Scientist: How does a small helical binder grip a patch of greasy side chains bordered by charges and exposed backbone? That is the problem on this HIT family protein from Aestuariimicrobium.

The target sequence is: MSMEGCIFCRIVKGDVPAREVFRDDTAVAFLDLSPKSPGHTLVVPTTHTENLTSEPAGLALMADAVTTVARTITDRLGASGVTAQINSGAAAGQEVFHLHVHLIPRYQPGQSPRGGPDEMLTQLLGS

The starting minibinder is: DFREAFEEAREIVRKYKDTMSKEEIIEKVKRLFEPRGIPPSDYNYFIKVVLDEEGLEELLKNN

Computed backbone of the complex, before any changes:
């Protein structure tokens, strides 16, 4: 169930543009607008749930998508690792109250891919 | 609907991006979204979307 007025629900519906790298029935993944590293990606469940402890259990619903996107980041951007981070609740720094997993690529020195978000999108999509 | 508010907010950002602070732009966009029940966390993110589209990523770093 989407919620009217939720920006991530709008991205899931296709009403608001995002640089999407993955979409299926459980999740949509798109590039973070303020990336901590090249390829920093958000994975959100297609069902609106507010945070990690809310019902329905959104992380469980999209666990396969999270793994798939993390592998794509590793394979296509050459990341040596990926930090998966969830900020659950305002006290933890959550700003958009639709559950999202940050996948933050980690690179060895000199191995960070060149370019901005459009180049990262191209590489992640494989075209 | 939300698409109409989205387009109006884009026009606000484009019109004022060179003359107003991020906070001032947020206030103008707030006036579009509050009657529609859109919370600040969502319209603040939407402002980031529009700033990114306009090539103004530098403003995103000051938040």
């Amino acid at each position: 169930m989407s919620m009217e007025g939720c920006i991530f629900c709008r991205i899931v519906k296709g009403d608001v543009p995002a640089r999407e790298v993955f979409r299926d029935d459980t999740a949509v993944a798109f590039l973070d607008l303020s990336p901590k590293s090249p390829g920093h990606t958000l994975v959100v469940p297609t069902t609106h749930t507010e945070n990690l402890t809310s019902e329905p259990a959104g992380l469980a619903l999209m666990a396969d998508a999270v793994t798939t996107v993390a592998r794509t980041i590793t394979d296509r951007l050459g990341a040596s690792g990926v930090t998966a981070q969830i900020n659950s609740g305002a006290a933890a720094g959550q700003e958009v109250f639709h559950l999202h997993v940050h996948l933050i690529p980690r690179y060895q020195p000199g191995q960070s891919p060149r370019g901005g978000p459009d180049e990262m999108l191209t590489q992640l999509l494989g075209s | 609907d939300f698409r109409e508010a989205f387009e109006e907010a884009r026009e606000i950002v484009r019109k004022y991006k060179d003359t107003m602070s991020k906070e001032e732009i947020i206030e103008k966009v707030k006036r579009l979204f509050e009657p529609r029940g859109i919370p600040p966390s969502d319209y603040n993110y939407f402002i980031k979307v529009v700033l990114d589209e306009e090539g103004l990523e530098e403003l995103l770093k000051n938040n």

Colleague: It has to cover the nonpolar surface while giving the polar groups partners to replace water. Nothing here is measured; all structures and binding effects are model predictions. Each mutant is compared with the parent sequence, meaning the best binder so far, and swaps are always in the binder.

Scientist: In the first helix, F2 rests on target R10 and V16, and F6 on target P17. F2M with F6Y: keep or toss?

Colleague: Keep; predicted binding improves. M2 lies against target E4 and G5, while Y6 meets target I7 and R10 and hydrogen-bonds to the G5 backbone. Binder F46 also reaches target V16. A flexible methionine and an added hydroxyl may suit this partly polar edge, though their effects can't be separated.

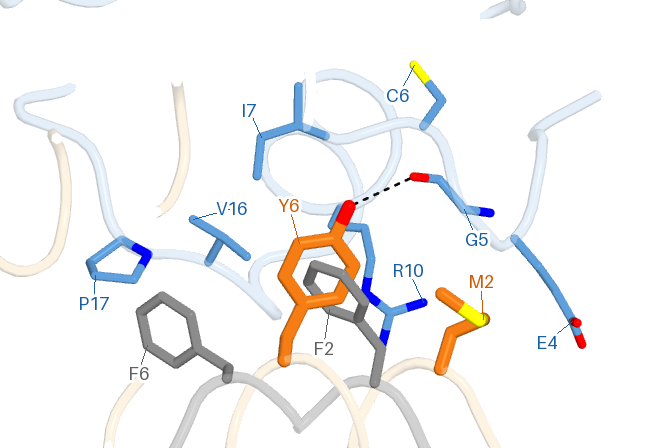
F2M and F6Y near target G5, I7, R10 and V16, with old side chains gray, new ones orange and target residues blue. In every panel, a dashed line is a polar contact in that particular model; only those that persist from model to model count as bonds in the text.

Scientist: Loop residue P39 has no steady target contact, and D42, in the third helix, touches target I7 and hydrogen-bonds to its backbone. What verdict would you give P39D with D42S?

Colleague: Favourable; modelled binding goes up, so both stay. S42 preserves the I7 contacts, and D39 forms a backbone-to-backbone hydrogen bond with target G5. Binder M2 gains target C6, I7 and V16, while F46 leaves V16. Replacing proline frees a backbone NH, which plausibly helps.

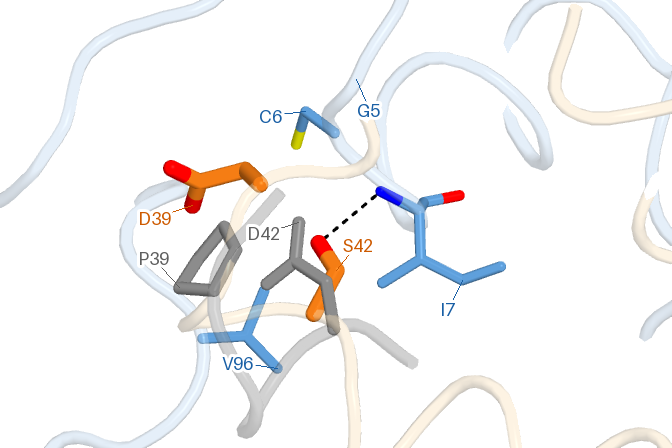
P39D and D42S beside target G5, C6 and I7.

Scientist: N44, in the third helix, has no lasting target contact. Does N44Y confer improved recognition?

Colleague: No, predicted recognition worsens sharply, and the binder can't be reliably placed. Contacts don't explain this, though a bulky ring might crowd the interface.

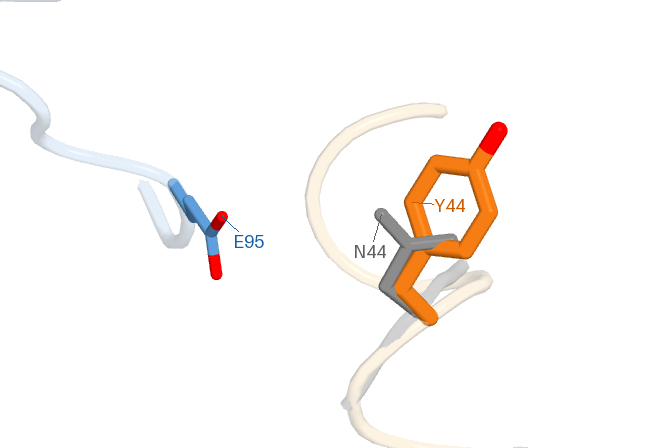
N44Y near target E95.

Scientist: Further along, Y45 lies across target I7, F8, L33 and V96, while D52 touches target L33 and forms a salt bridge with R19. Is binding lost with Y45K and D52E?

Colleague: Yes, predicted binding declines steeply, with no dependable pose. Lysine would put a charge on a hydrophobic patch, and the longer glutamate could misalign the salt bridge. Either might be responsible.

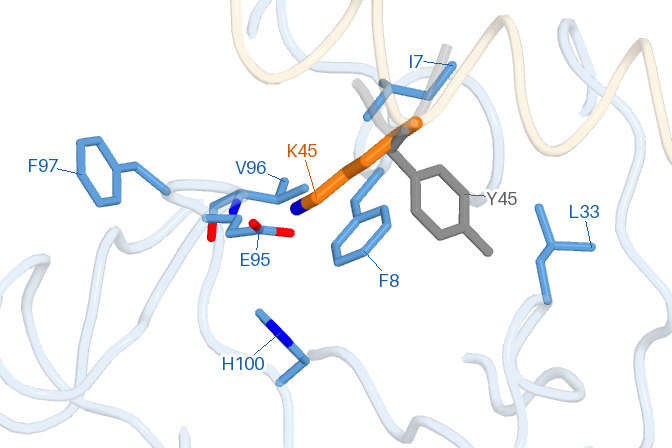
Y45K overlaid on the parent's pose, near target I7, F8, L33 and V96.

Scientist: D39 holds target G5 through its backbone. So if I introduce D39E, does binding go down?

Colleague: No, it's predicted to go up, and E39 joins the parent sequence. The backbone bond remains, E39 leans on target M3 and G5, and binder K48 meets target L33. The extra methylene may supply useful reach in this setting.

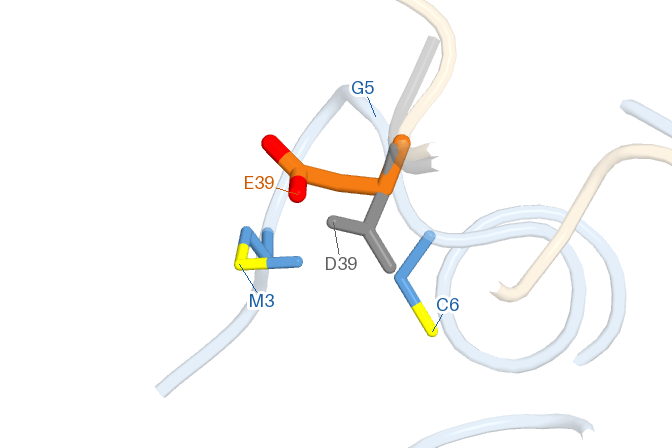
D39E beside target M3, G5 and C6.

Scientist: Besides those E39 contacts, S41 touches target V96 and F97 and bonds to the F97 backbone, S42 holds target I7, and Y45 covers its hydrophobic patch. E39Y, S41A, S42D and Y45Q: keep or toss?

Colleague: Toss; modelled binding is much worse. Y39 touches only target M1, A41 sits by target E95 and V96, and Q45 retains just I7. D42 keeps the I7 bond, but the G5 and F97 bonds vanish, and binder M2 loses target G5, C6 and I7. Lost hydrogen bonds and thinner hydrophobic cover probably both matter.

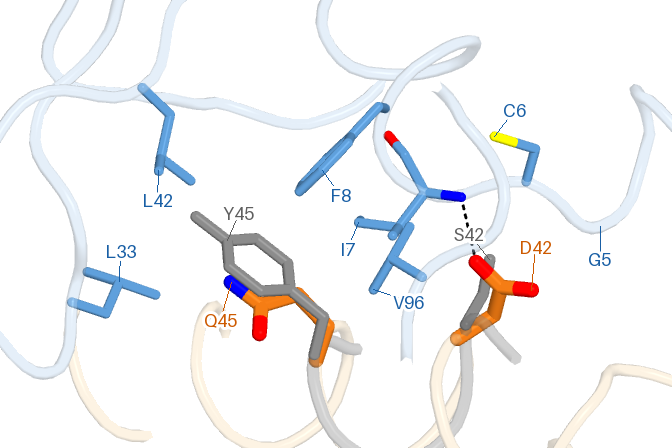
Y45Q and S42D near target I7, F8, L33 and V96.

Scientist: V29, in the second helix, makes no steady target contact, and E39 touches target M3 and G5. What's your verdict on V29L with E39D?

Colleague: Unfavourable; predicted binding goes down. L29 stays off the target, and D39 keeps G5 but loses M3. Binder M2 loses target C6, and S41 loses target V96 and its F97 bond. Undoing the earlier glutamate gain could be enough to explain it.

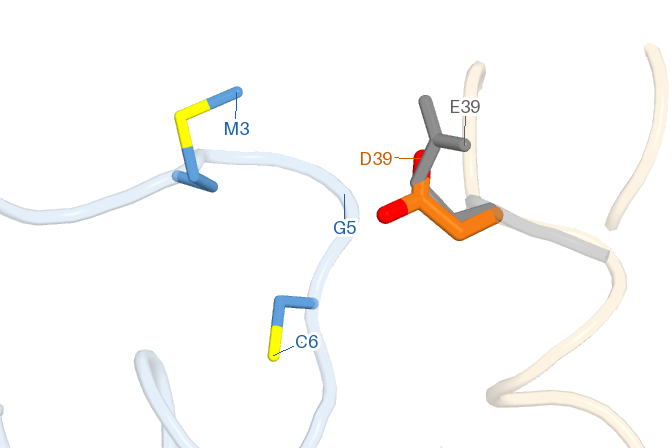
E39D near target M3, G5 and C6.

Scientist: Y6 now rests on target P17, and V49, in the third helix, on target V16, P17 and L33. E39 still holds target G5, and Y45 its patch. Do Y6W, E39N, Y45W and V49I improve recognition?

Colleague: No, computed recognition is far poorer, and no convincing complex emerges. The larger side chains may overfill the interface, but I can't single one out.

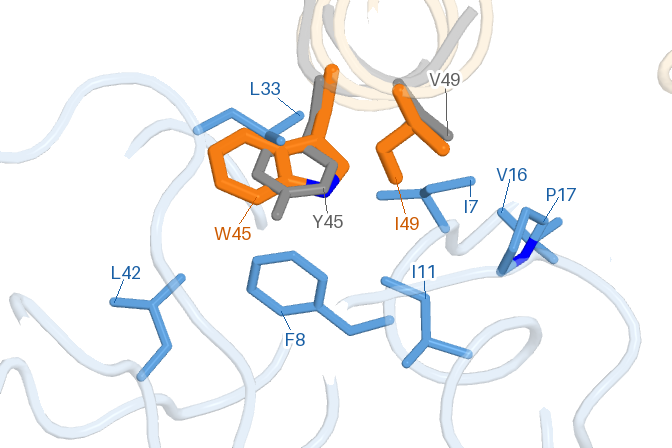
Y45W and V49I near target I7, F8, P17 and L33.

Scientist: R3, in the first helix, forms a salt bridge with target D15, and F46, in the third, sits against target I7. Is binding lost with R3L and F46Y?

Colleague: Yes, the predicted loss is large, and the binder's position becomes uncertain. Leucine can't pair with aspartate, and tyrosine may bury a hydroxyl without a partner. Both are possible causes.

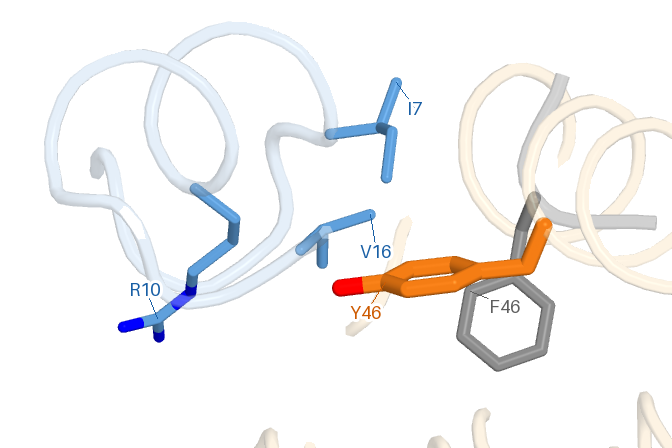
F46Y near target I7, R10 and V16.

Scientist: K48, also in the third helix, touches target L33 and hydrogen-bonds to S34. If I introduce K48L, does binding go down?

Colleague: Yes, it drops heavily in the prediction, leaving no trustworthy pose. Lysine offers a carbon chain for L33 and a polar tip for S34. Leucine offers only the greasy part, so I infer that the tip matters.

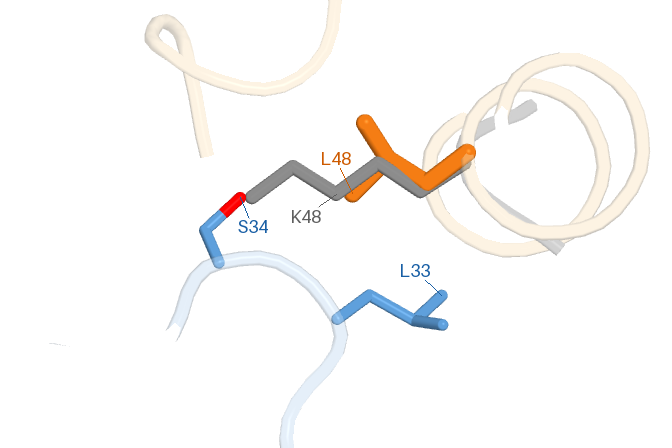
K48L beside target L33 and S34.

Scientist: E27, in the second helix, has no steady target contact, while V49 touches target V16, P17 and L33. E27K with V49I: keep or toss?

Colleague: Either. Predicted binding is about the same, so the parent sequence stands. K27 stays clear, I49 trades target L33 for I7, and binder Y6 gains target V16. That looks like an even exchange, and suggests V49I alone didn't sink the tryptophan mutant.

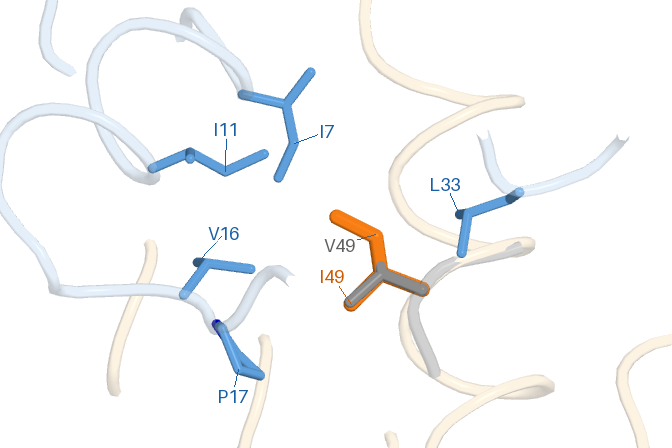
V49I among target I7, V16, P17 and L33.

Scientist: Loop residue M20 makes no lasting target contact, and E39 touches target M3 and G5. How would you judge M20L with E39D?

Colleague: Unfavourable; modelled binding falls. L20 doesn't engage the target, and D39 keeps only the G5 backbone bond. The shorter acid again seems costly in this parent, though M20L may contribute.

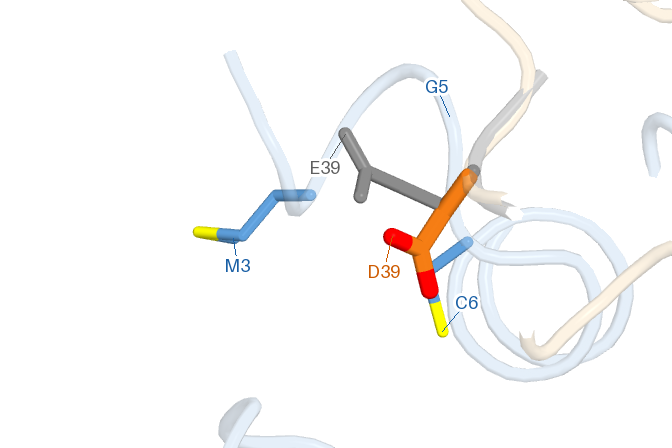
E39D alongside target M3, G5 and C6.

Scientist: E39 bonds to target G5, S41 to target F97, F46 touches target I7, and D52 pairs with target R19. Do E39D, S41F, F46W and D52W improve recognition?

Colleague: No, predicted recognition deteriorates badly, without a credible pose. These swaps remove a hydroxyl and the acid that meets R19 while adding considerable bulk, any of which could hurt.

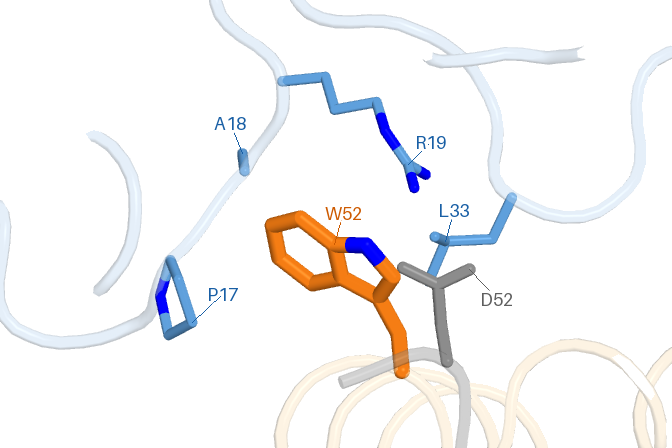
D52W near target P17, R19 and L33.

Scientist: L60, in the binder's tail, only grazes target L33, while E39 has its M3 and G5 contacts on the target. Is binding lost with E39D and L60I?

Colleague: Yes, computed binding declines greatly. D39 keeps the G5 bond and touches target M1 instead of M3, and I60 brushes target S34. Binder M2 loses target C6, and S41 loses target V96 and the F97 bond. Similar losses came with V29L and E39D, so contacts don't explain the larger drop.

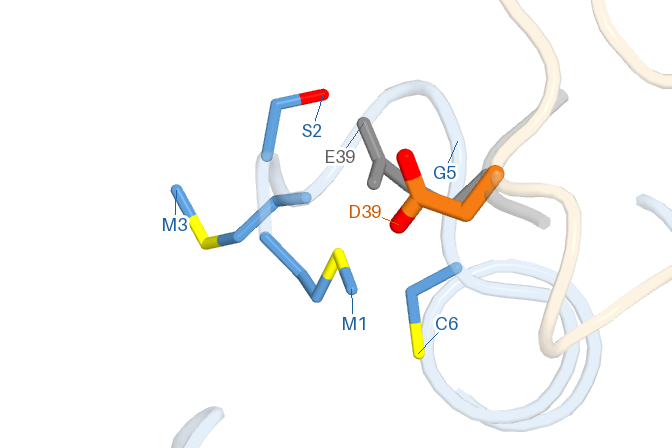
E39D near target M1, M3 and G5.

Scientist: M2 nestles against target G5, C6, I7, R10 and V16, and R3 pairs with target D15. If I introduce M2I and R3N, does binding go down?

Colleague: Yes, it's expected to drop sharply, and the binding arrangement is unresolved. Branched isoleucine may fit less well than pliable methionine, and asparagine lacks arginine's charge and reach. Both mutants without R3 fare poorly, though neither isolates it.

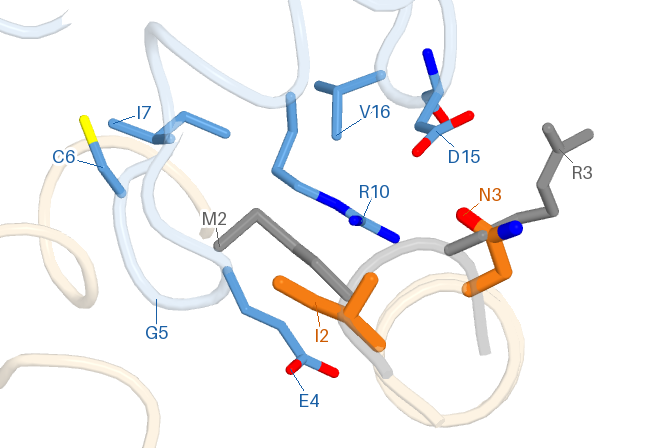
M2I and R3N near target G5, I7, R10, D15 and V16.

Scientist: E34 and R36 in the second helix and E57 in the tail have no steady target contacts, and L60 skims target L33. E34K, R36Y, E57P and L60I: keep or toss?

Colleague: Keep; predicted binding improves, and all four enter the parent sequence. I60 skims target L33 and S34, and the others stay off the target. Contacts don't account for the gain; an effect on the binder's own shape or charge is conceivable.

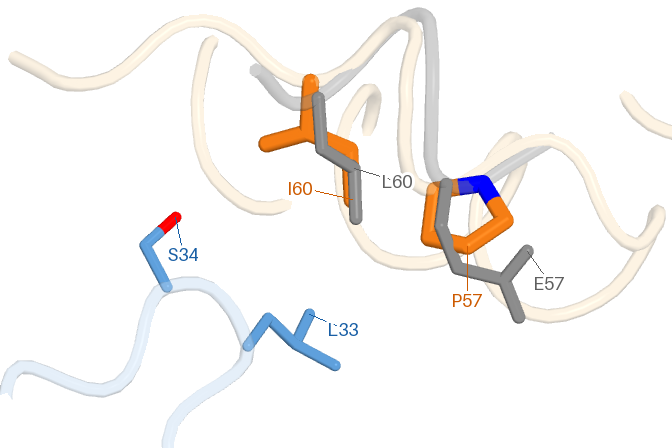
L60I and E57P with target L33 and S34.

Scientist: In this parent, E39 touches target G5 and bonds to its backbone, with no M3 contact. What's the verdict on E39D alone?

Colleague: Neutral; predicted binding is essentially flat, so E39 stays. D39 makes the same contacts. Perhaps glutamate's length helped only while it reached target M3.

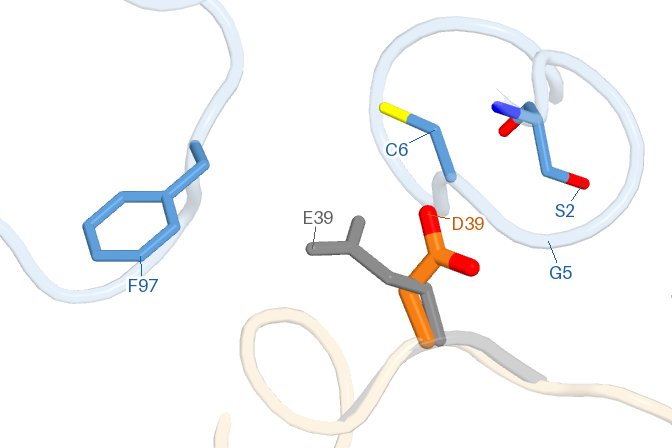
E39D near target S2, G5, C6 and F97.

Scientist: Y45 covers target I7, F8, L33 and V96, and K48 now only brushes target L33 and S34. E53, in the third helix, touches target P17, and terminal N63 grazes target E95. Do Y45V, K48F, E53Y and N63Y improve recognition?

Colleague: No, modelled recognition is much weaker. V45 retains only target I7 and F8, F48 meets L33, Y53 keeps P17, and Y63 has no steady contact. Binder E39 gains target C6 and S42 bonds to the target G5 backbone, but S41 loses its F97 bond. Valine probably covers too little, though the other swaps may share the blame.

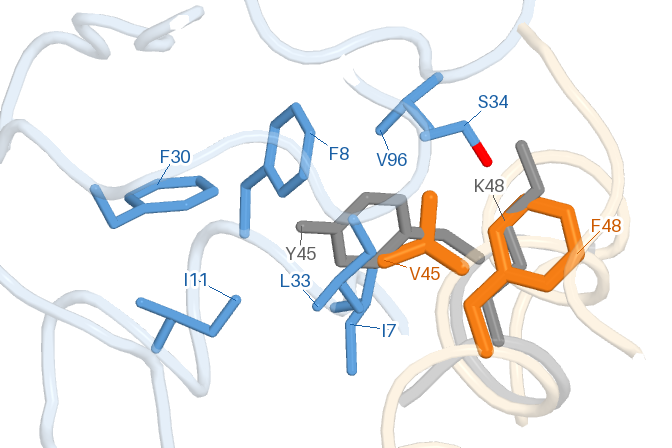
Y45V and K48F near target I7, F8, L33, S34 and V96.

Scientist: E39 holds target G5, and E53 touches target P17. Is binding lost with E39D and E53A?

Colleague: No, the prediction is a gain, and both are kept. D39 preserves the G5 contacts, A53 leaves the target, and binder V49 loses target V16. Since E39D alone is neutral in this parent, E53A probably drives the improvement. Removing a charge beside nonpolar P17 might help, but no new contact explains it.

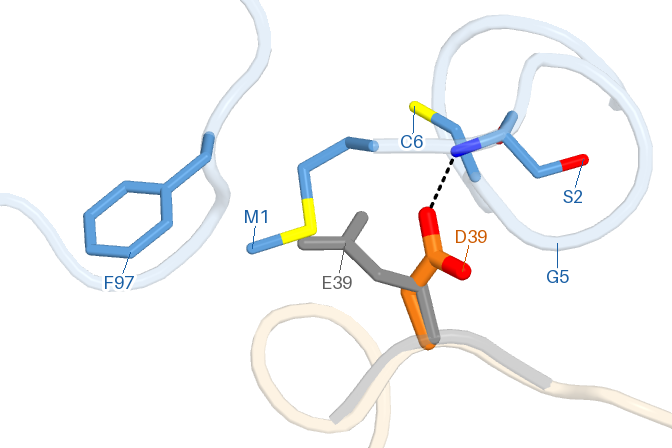
E39D beside target G5, C6 and F97.

Scientist: Which design comes out best overall?

Colleague: That last mutant, predicted to bind far better than the start, with a confidently modelled interface. It carries F2M, F6Y, E34K, R36Y, P39D, D42S, E53A, E57P and L60I.

Its sequence is: DMREAYEEAREIVRKYKDTMSKEEIIEKVKRLFKPYGIDPSSYNYFIKVVLDAEGLPELIKNN

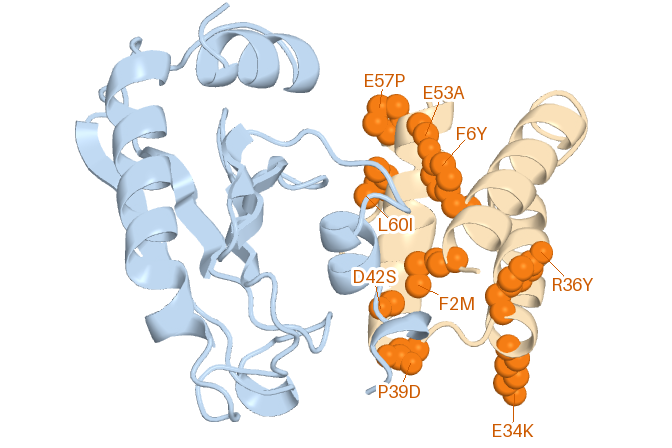
The final complex, with target pale blue, binder pale orange and side chains that differ from the start as orange spheres.

Scientist: So what does this target want from a binder?

Colleague: The predictions favour a fitted hydrophobic centre: aromatic Y45 over target I7, F8, L33 and V96, with F46 on I7 and a medium aliphatic residue at 49. Flexible M2 fills the surface from target G5 to V16, and Y6 covers V16 and P17.

Around that centre they favour small, polar S41 and S42, bonding to the target backbone at F97 and I7, and either acid at 39, whose backbone meets target G5. At the rim, R3 pairs with target D15, D52 with target R19, and K48 reaches target S34. Alanine appears preferable to glutamate at 53.

They argue against tyrosine at 44 and leucine at 48, each damaging alone. With less certainty, since those swaps come in groups, they also discourage replacing Y45, enlarging F46, and disturbing the salt bridges or the S41 hydrogen bond.